The target is bacterial phosphopantetheine adenylyltransferase, an enzyme of coenzyme A biosynthesis. The site considered here combines beta strands with flanking helices and loops, and presents both hydrophobic and charged side chains.

Target sequence: MKTLVFPGTFDPITNGHLDIITRSLHLCDHLYVAIAESSRKQPVFPIEERVEMARLATTTFSNITIEAFDGLVVSYVERKGAPAIIRGLRTSTDFEYELQMAMINRKLHPNIETLFLIPNEEYSYLTSSAIKELAVFGADVERFVPADVADRLLKRYKKMP

The binder is a 63-residue minibinder with two helices and two strands.

Starting sequence: SEELAEAFEREYQKLMRILDRYPEDDYLVLEIVFYDPGGEKQTIFAFGKPRFLRELVDFIFRR

The predicted pose of the binder on its target:
């Protein structure tokens, strides 16, 4: 594929996301890592900070663009001329949800498909939410996120009253 | 090697012939498993119409 899109909230970007990015680049010449400004999960980090963390975490990749978007994912994907969306599948129970979203997206734009990639087993159990909870309890998160992300998690919880 | 390259070409052509049997209105599920140049196993589940799946397979096998 010339171009693919990997959308998400990235609140924050994790080593699991980096694994999916690496796998995605086997399937395309250029990858857009699309960071949603709005999310039903109400992100902890502002959009500008999520974009910055993602850019810092991905400096070693030459064929990617980190970009914020608002609105429907399929509208963003259409604007980029990409034929498909990348989604990671963890061992969590999200497969039925991801399949339903892929079906809805295809109804909205019938030429946009979904590719599901399986991350390394090491990352299958963790989410951005779980990593934030570990940070709240003072656990070491450095094994799960890039160094800059770990530092920002530490600073954020030091600032909470 | 020449033997390995011939085996890859046979599998590519076999897969392309299978995908050509389906009308472009069909919606297919394809599981693709391959080893990248670093030796790591990659697993992909692709939903799509035959045209999209042929483009994906072509990209994987020709890189």
């Amino acid at each position: 594929m010339k171009t693919l899109v990997f959308p998400g909230t990235f609140d924050p970007i994790t080593n699991g996301h980096l694994d999916i990015i690496t796998r995605s680049l086997h399937l395309c010449d250029h990858l857009y890592v699309a960071i949603a400004e709005s999310s039903r999960k109400q992100p902890v980090f502002p959009i500008e900070e999520r974009v910055e963390m993602a850019r810092l975490a991905t400096t070693t990749f030459s064929n990617i663009t980190i970009e914020a978007f608002d609105g429907l994912v399929v509208s963003y994907v259409e604007r980029k001329g990409a034929p498909a969306i990348i989604r990671g599948l963890r061992t969590s129970t999200d497969f039925e949800y991801e399949l339903q979203m892929a079906m809805i997206n295809r109804k909205l734009h019938p030429n946009i498909e979904t590719l599901f990639l399986i991350p390394n087993e090491e990352y299958s159990y963790l989410t951005s939410s779980a990593i934030k909870e570990l940070a709240v309890f003072g656990a070491d998160v450095e094994r799960f996120v890039p160094a800059d992300v770990a530092d920002r998690l530490l600073k954020r919880y030091k600032k909470m009253p | 090697s020449e033997e390995l390259a011939e085996a890859f070409e046979r599998e590519y052509q076999k897969l392309m012939r299978i995908l050509d049997r389906y009308p472009e209105d069909d919606y297919l599920v394809l599981e693709i498993v391959f080893y990248d140049p670093g030796g790591e196993k990659q697993t992909i589940f692709a939903f799509g119409k035959p045209r999209f799946l042929r483009e994906l397979v072509d990209f994987i096998f020709r890189r």

Every interface described here is generated by a model, and every effect on binding is predicted from a score rather than measured. Each candidate makes one or more replacements in the working design, which is the best sequence so far.

The first candidate carries E40I, exchanging a glutamate in the binder's second strand for isoleucine. The model cannot place the starting design reliably, so Glu40 has no assignable partners. The candidate is about equal by the score. Its placement is also uncertain, and the start remains the working design.

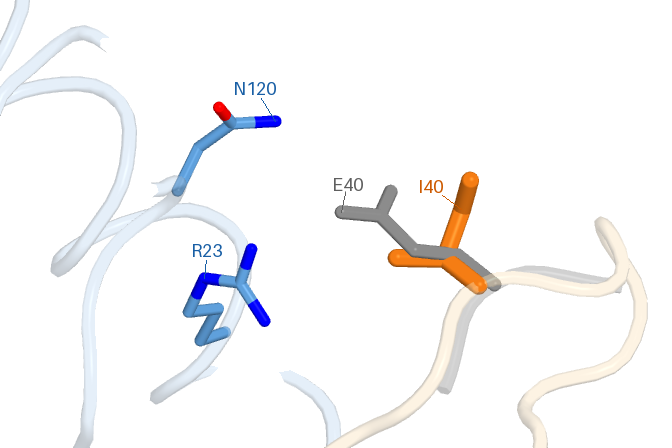
Binder replacement E40I near target Arg23 and Asn120, with the old side chain in gray, the new one in orange and target residues in blue. Throughout, dashed lines are the polar contacts of just the one model drawn; only those that persist from model to model count as bonds in the text.

E40L puts leucine in place of the same unassigned glutamate. By the model, this candidate is about as likely to bind as the start, and it is set aside. Neither hydrophobic side chain at this position is enough to settle the binder on the target.

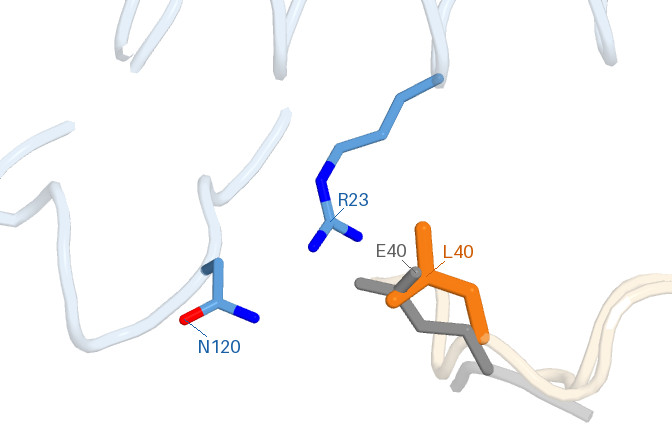
Binder replacement E40L, with target Arg23 and Asn120.

Farther along the second strand, T43I replaces Thr43, which likewise has no defined contacts. The candidate is far superior by the score and becomes the working design. The binder now takes a definite position, with its Ile43 against target Ile118. Threonine and isoleucine both branch at the beta carbon, a shape that suits strands, so the gain probably comes from offering a larger, wholly nonpolar surface to a nonpolar partner.

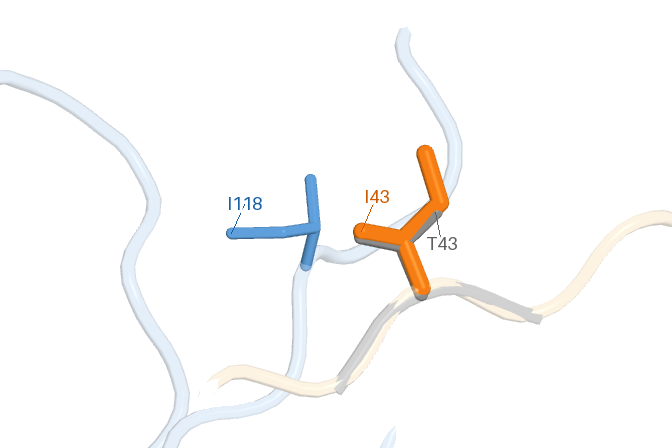
Binder replacement T43I beside target Ile118.

F45A removes the ring of binder Phe45, a second-strand residue that lies against target Phe116 and Ile118 and shares a backbone hydrogen bond with Phe116. The replacement is predicted to be very harmful, and the binder loses its defined position. Alanine retains the same backbone groups, which suggests that strand pairing here needs support from side-chain packing or a stronger preference for strand geometry.

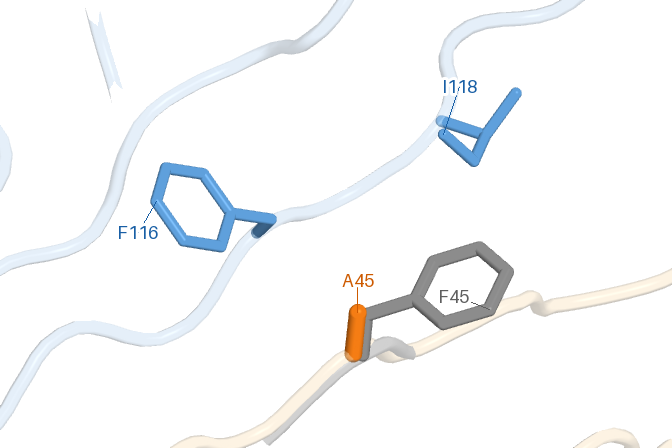
Binder replacement F45A, with target Phe116 and Ile118.

Y27F/F47W alters two aromatic residues of the binder. Tyr27, in the first strand, touches target Arg106, while Phe47, in the second, contacts target Leu99 and pairs with the backbone of target Thr114. This candidate is much less likely to bind, by the model, and no reliable arrangement emerges. Tryptophan may be too bulky beside the paired strands, although the lost tyrosine hydroxyl cannot be excluded as a cause.

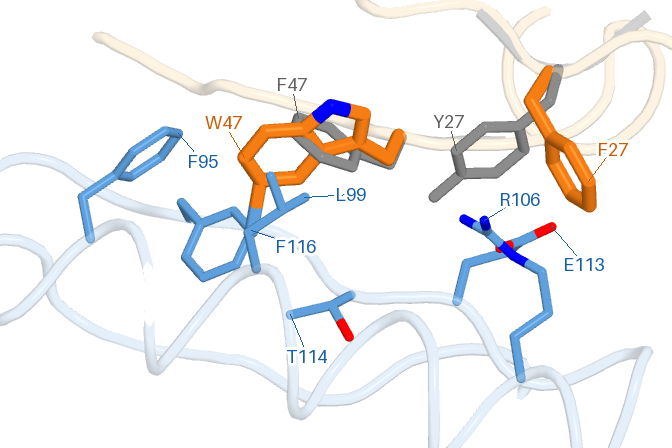
Binder replacements Y27F/F47W among target Phe95, Leu99, Arg106 and Thr114.

R21E reverses a charge in the binder's first helix, where Arg21 makes no consistent contact with the target. The result is inferior by the score. Glu21 finds no partner either, and binder Lys49 gains a backbone hydrogen bond to target Glu113. These contacts do not explain the decline.

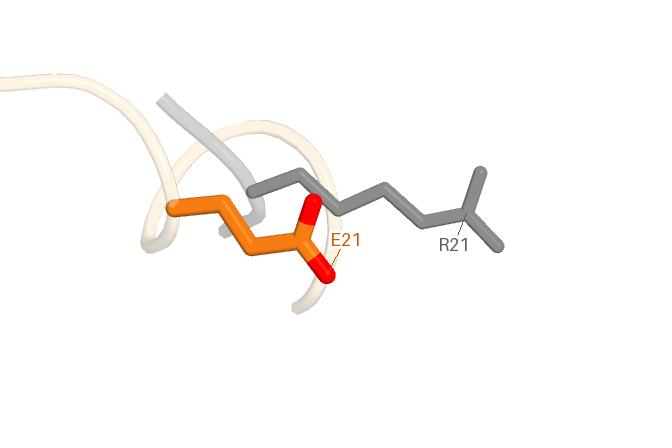
Binder replacement R21E, with no target residue near enough to draw.

In Y27E/F59M, the binder's Tyr27, which rests on target Arg106, changes together with Phe59, a second-helix residue spanning target Met1, Leu27, Cys28 and Asp29. The pair is predicted to be harmful. Glu27 forms a salt bridge with target Arg106, but Met59 reaches only Met1 and Leu27, and the binder's Gln42, Phe52 and Leu56 also lose packing. Poorer seating of the helix may outweigh the new charge pair, though neither replacement is tested alone.

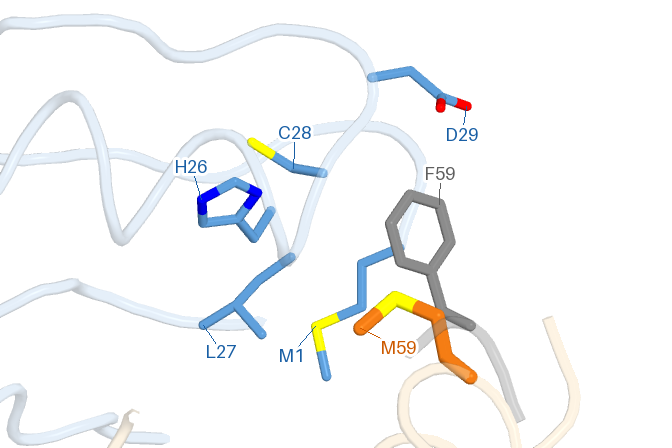
Binder replacement F59M, with target Met1, Leu27, Cys28 and Asp29.

I43L exchanges binder Ile43, the partner of target Ile118, for its isomer. By the score, the candidate is far inferior. Leu43 still touches Ile118, so contact alone is not enough. Since threonine also fares poorly here, the position probably needs hydrophobicity and beta branching together. The working design still carries only T43I.

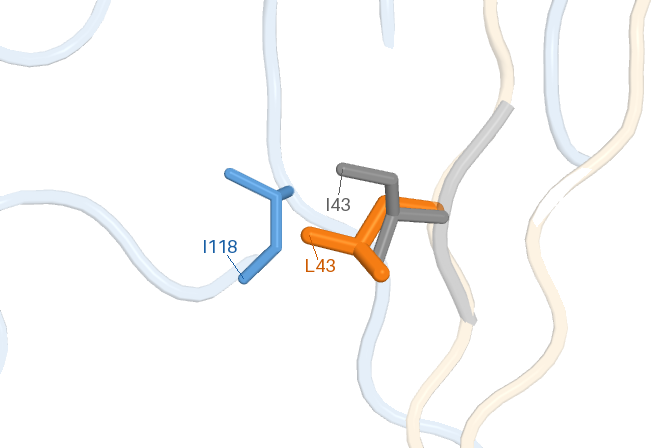
Binder replacement I43L next to target Ile118.

V29L/I44V lengthens one binder side chain and shortens another. Val29, in the first strand, has no lasting target contact, and Ile44, in the second, meets target Leu27 and Leu117. The model finds this candidate more likely to bind, and both replacements are carried forward. Leu29 now reaches target Phe95, while Val44 keeps both partners. Binder Phe47 also gains contact with target Arg106, and binder Lys49 a backbone hydrogen bond to target Glu113. Broader hydrophobic coverage is a plausible reason, but the credit cannot be divided.

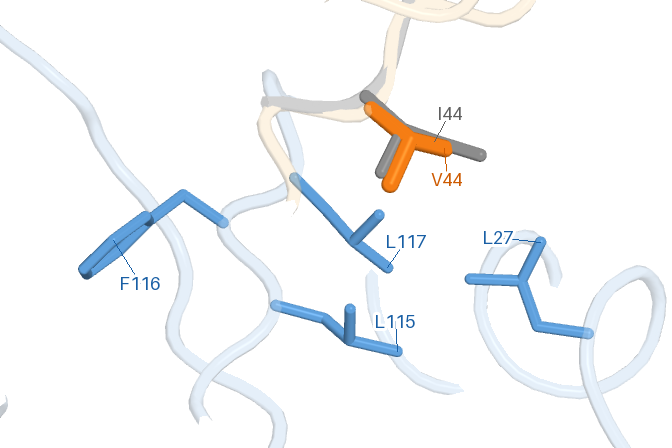
Binder replacement I44V, with target Leu27, Leu115, Phe116 and Leu117.

F59Y adds a hydroxyl to the binder ring that covers target Met1, Leu27, Cys28 and Asp29. It is predicted to be harmless but brings no clear gain, so Phe59 stays. Tyr59 preserves the packing and adds hydrogen bonds to the backbone of target Cys28 and Asp29 and to the Asp29 side chain. Those bonds may only repay the cost of taking polar groups out of water.

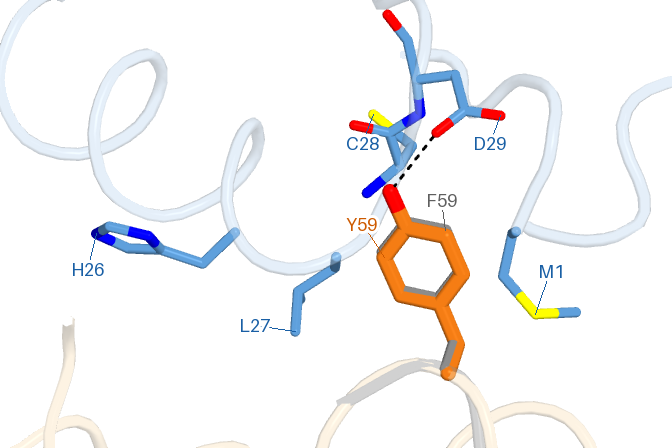
Binder replacement F59Y beside target Met1, Leu27, Cys28 and Asp29.

F47I/E55R replaces binder Phe47, now lying against target Leu99, Ala102, Met103 and Arg106, and binder Glu55, which touches target Met1 from the second helix. Binding becomes far less likely, by the model, which can no longer place the binder with confidence. Isoleucine may fail to cover the helical surface that the ring spans, but the charge reversal could also contribute.

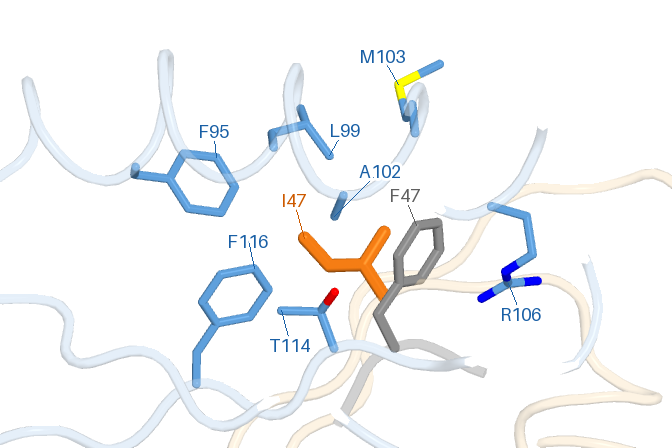
Binder replacement F47I, with target Leu99, Ala102, Met103 and Arg106.

I43W/I60V changes two binder isoleucines, Ile43 against target Ile118 and Ile60, in the second helix, against target Leu27. The combination is predicted to be strongly harmful. Trp43 still meets Ile118, whereas Val60 only grazes Leu27. Loss of beta branching at position 43 would fit the leucine result, and the thinner helix contact may add to the damage.

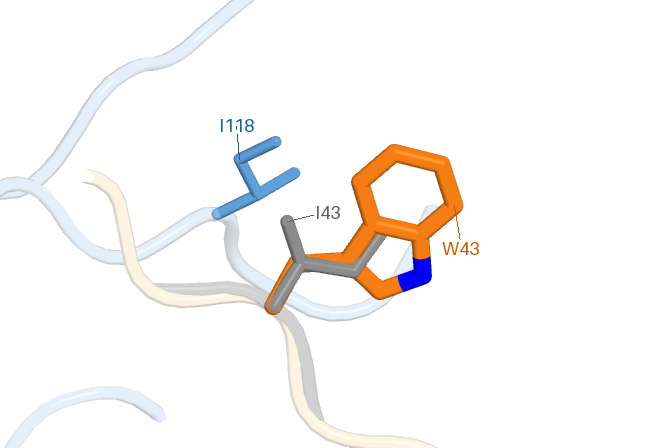
Binder replacement I43W beside target Ile118.

K41W places a large ring in the second strand, where binder Lys41 only brushes target Arg23. This candidate is inferior by the score. Trp41 makes just as little contact, binder Asp36 loses its hydrogen bond to target His26, and binder Arg63 trades its salt bridge with target Asp29 for a bond to the His26 backbone. The ring seems to disturb polar contacts without adding useful packing.

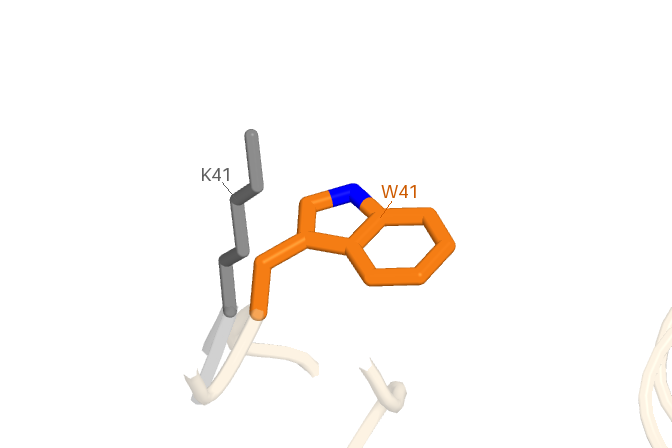
Binder replacement K41W, with no target residue within drawing range.

Y27I replaces the binder's first-strand tyrosine, which lies against target Arg106. The replacement is predicted to be helpful and joins the working design. Ile27 keeps that contact, although binder Phe47 loses its own with Arg106. No added contact accounts for the gain. Isoleucine may support the strand better while still fitting the nonpolar stem of the arginine.

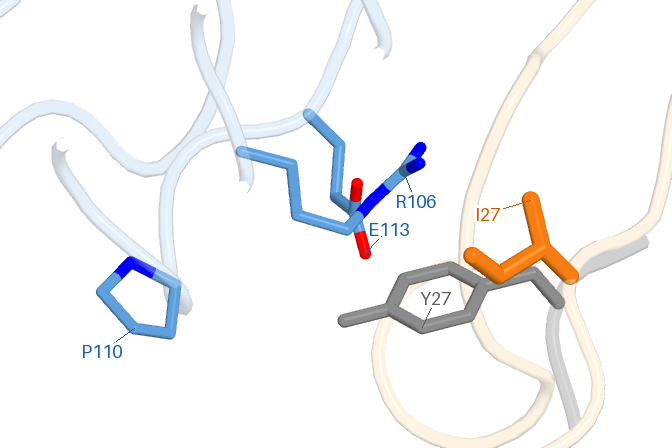
Binder replacement Y27I, with target Arg106, Pro110 and Glu113.

E40H/F59I changes binder Glu40, now in a salt bridge with target Arg23, and binder Phe59, which covers target Met1, Leu27, Cys28 and Asp29. The candidate is much less likely to bind, by the model. His40 has no stable partner, Ile59 keeps only Met1 and Leu27, and the binder's Leu29 and Phe34 lose their packing. New backbone hydrogen bonds from binder Lys41 and Ile43 do not compensate. The missing charge pair, the missing ring or both could be responsible.

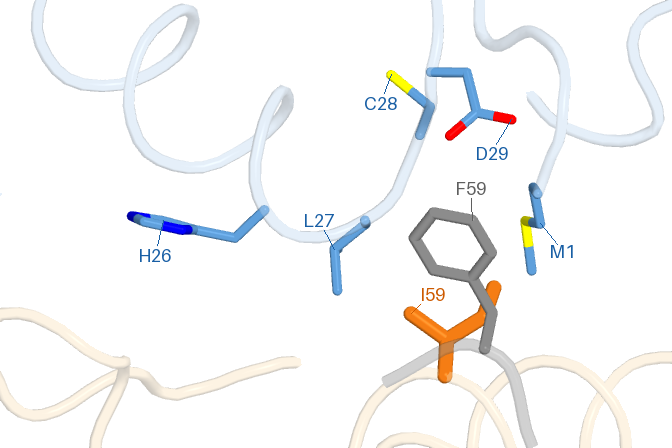
Binder replacement F59I near target Met1, Leu27, Cys28 and Asp29.

Q42N/P50V shortens binder Gln42, a second-strand residue that hydrogen-bonds to target Arg23 and touches target His26, and replaces Pro50, which sits in the second helix without a regular target partner. The pair is superior by the score and is kept. Asn42 retains the Arg23 bond but leaves His26, and Val50 makes no consistent contact. Hydrogen bonds appear from binder Glu40 to target Asn120, from the binder's Lys41 backbone to target Arg23, and between the backbones of binder Ile43 and target Ile118. Longer strand pairing may explain the gain, and either replacement could promote it.

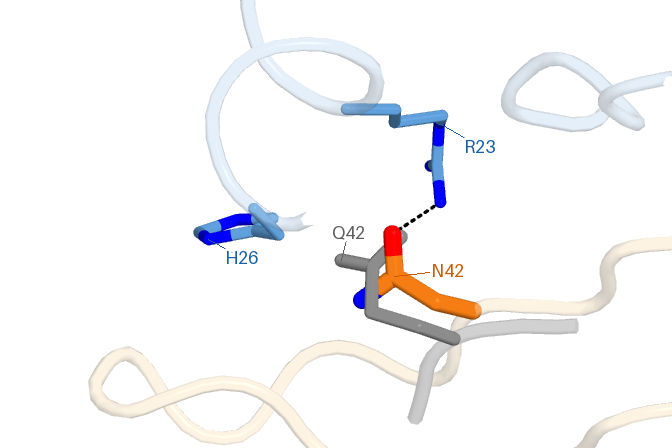
Binder replacement Q42N, with target Arg23 and His26.

L29I/F45V puts beta-branched residues in place of binder Leu29, which touches target Phe95, and binder Phe45, which contacts target Phe116 and Ile118. Together they are predicted to be harmless, with no clear benefit, and the working design stands. Ile29 only skims target Leu99, while Val45 loses Ile118 but keeps its packing and backbone bond with Phe116. Binder Phe47 gains a backbone hydrogen bond to target Arg106. A better fit to strand geometry may offset the lost packing, something alanine at position 45 cannot offer.

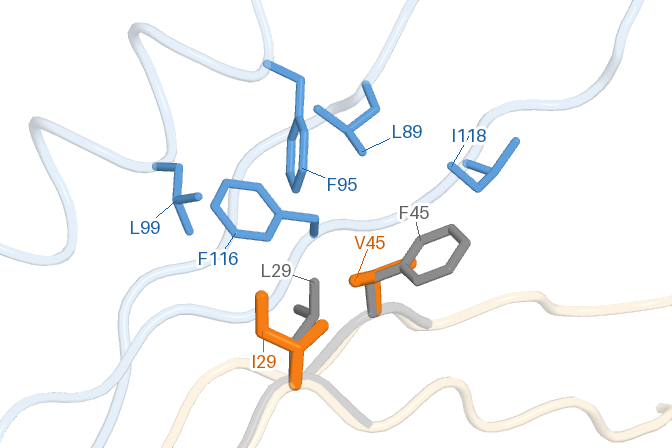
Binder replacements L29I/F45V among target Phe95, Leu99, Phe116 and Ile118.

The best design overall carries Y27I/V29L/Q42N/T43I/I44V/P50V. It is far superior to the start by the score, and its interface is modelled with confidence.

Final sequence: SEELAEAFEREYQKLMRILDRYPEDDILLLEIVFYDPGGEKNIVFAFGKVRFLRELVDFIFRR

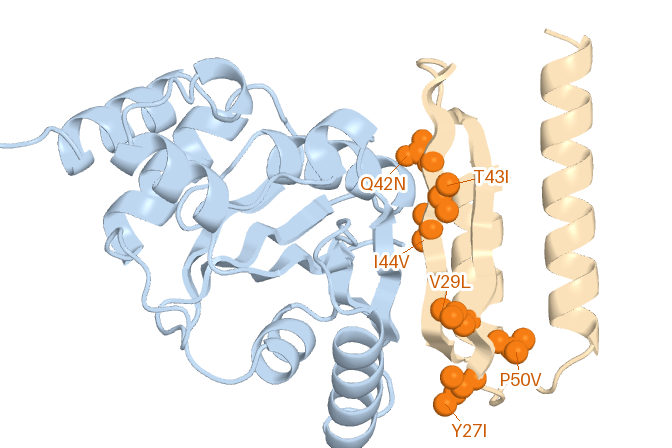
The final complex, with the target in pale blue, the binder in pale orange and side chains that differ from the start as orange spheres.

The predictions favor a binder whose second strand pairs with the target backbone at Thr114, Phe116 and Ile118, supported by hydrophobic side chains. Binder position 43 does best with isoleucine, which is both nonpolar and beta-branched. Position 45 accepts phenylalanine, or valine alongside L29I, but not alanine. Phenylalanine is the safest choice at 47, facing the target helix from Leu99 to Arg106, although its alternatives appear only in paired replacements. On the binder's first strand, isoleucine at 27 is favored against target Arg106, and leucine at 29, introduced with valine at 44, reaches target Phe95.

On the binder's second helix, the predictions favor phenylalanine or tyrosine at 59, covering target Met1, Leu27, Cys28 and Asp29, with binder Phe52, Leu56 and Ile60 adding hydrophobic contact. Polar links complete the best interface: binder Glu40 and Asn42 to target Arg23, binder Asp36 to target His26, and binder Arg63 to target Asp29. The modelled results argue against tryptophan along the second strand, glutamate at binder position 21, and giving up established packing for an extra salt bridge or hydrogen bond.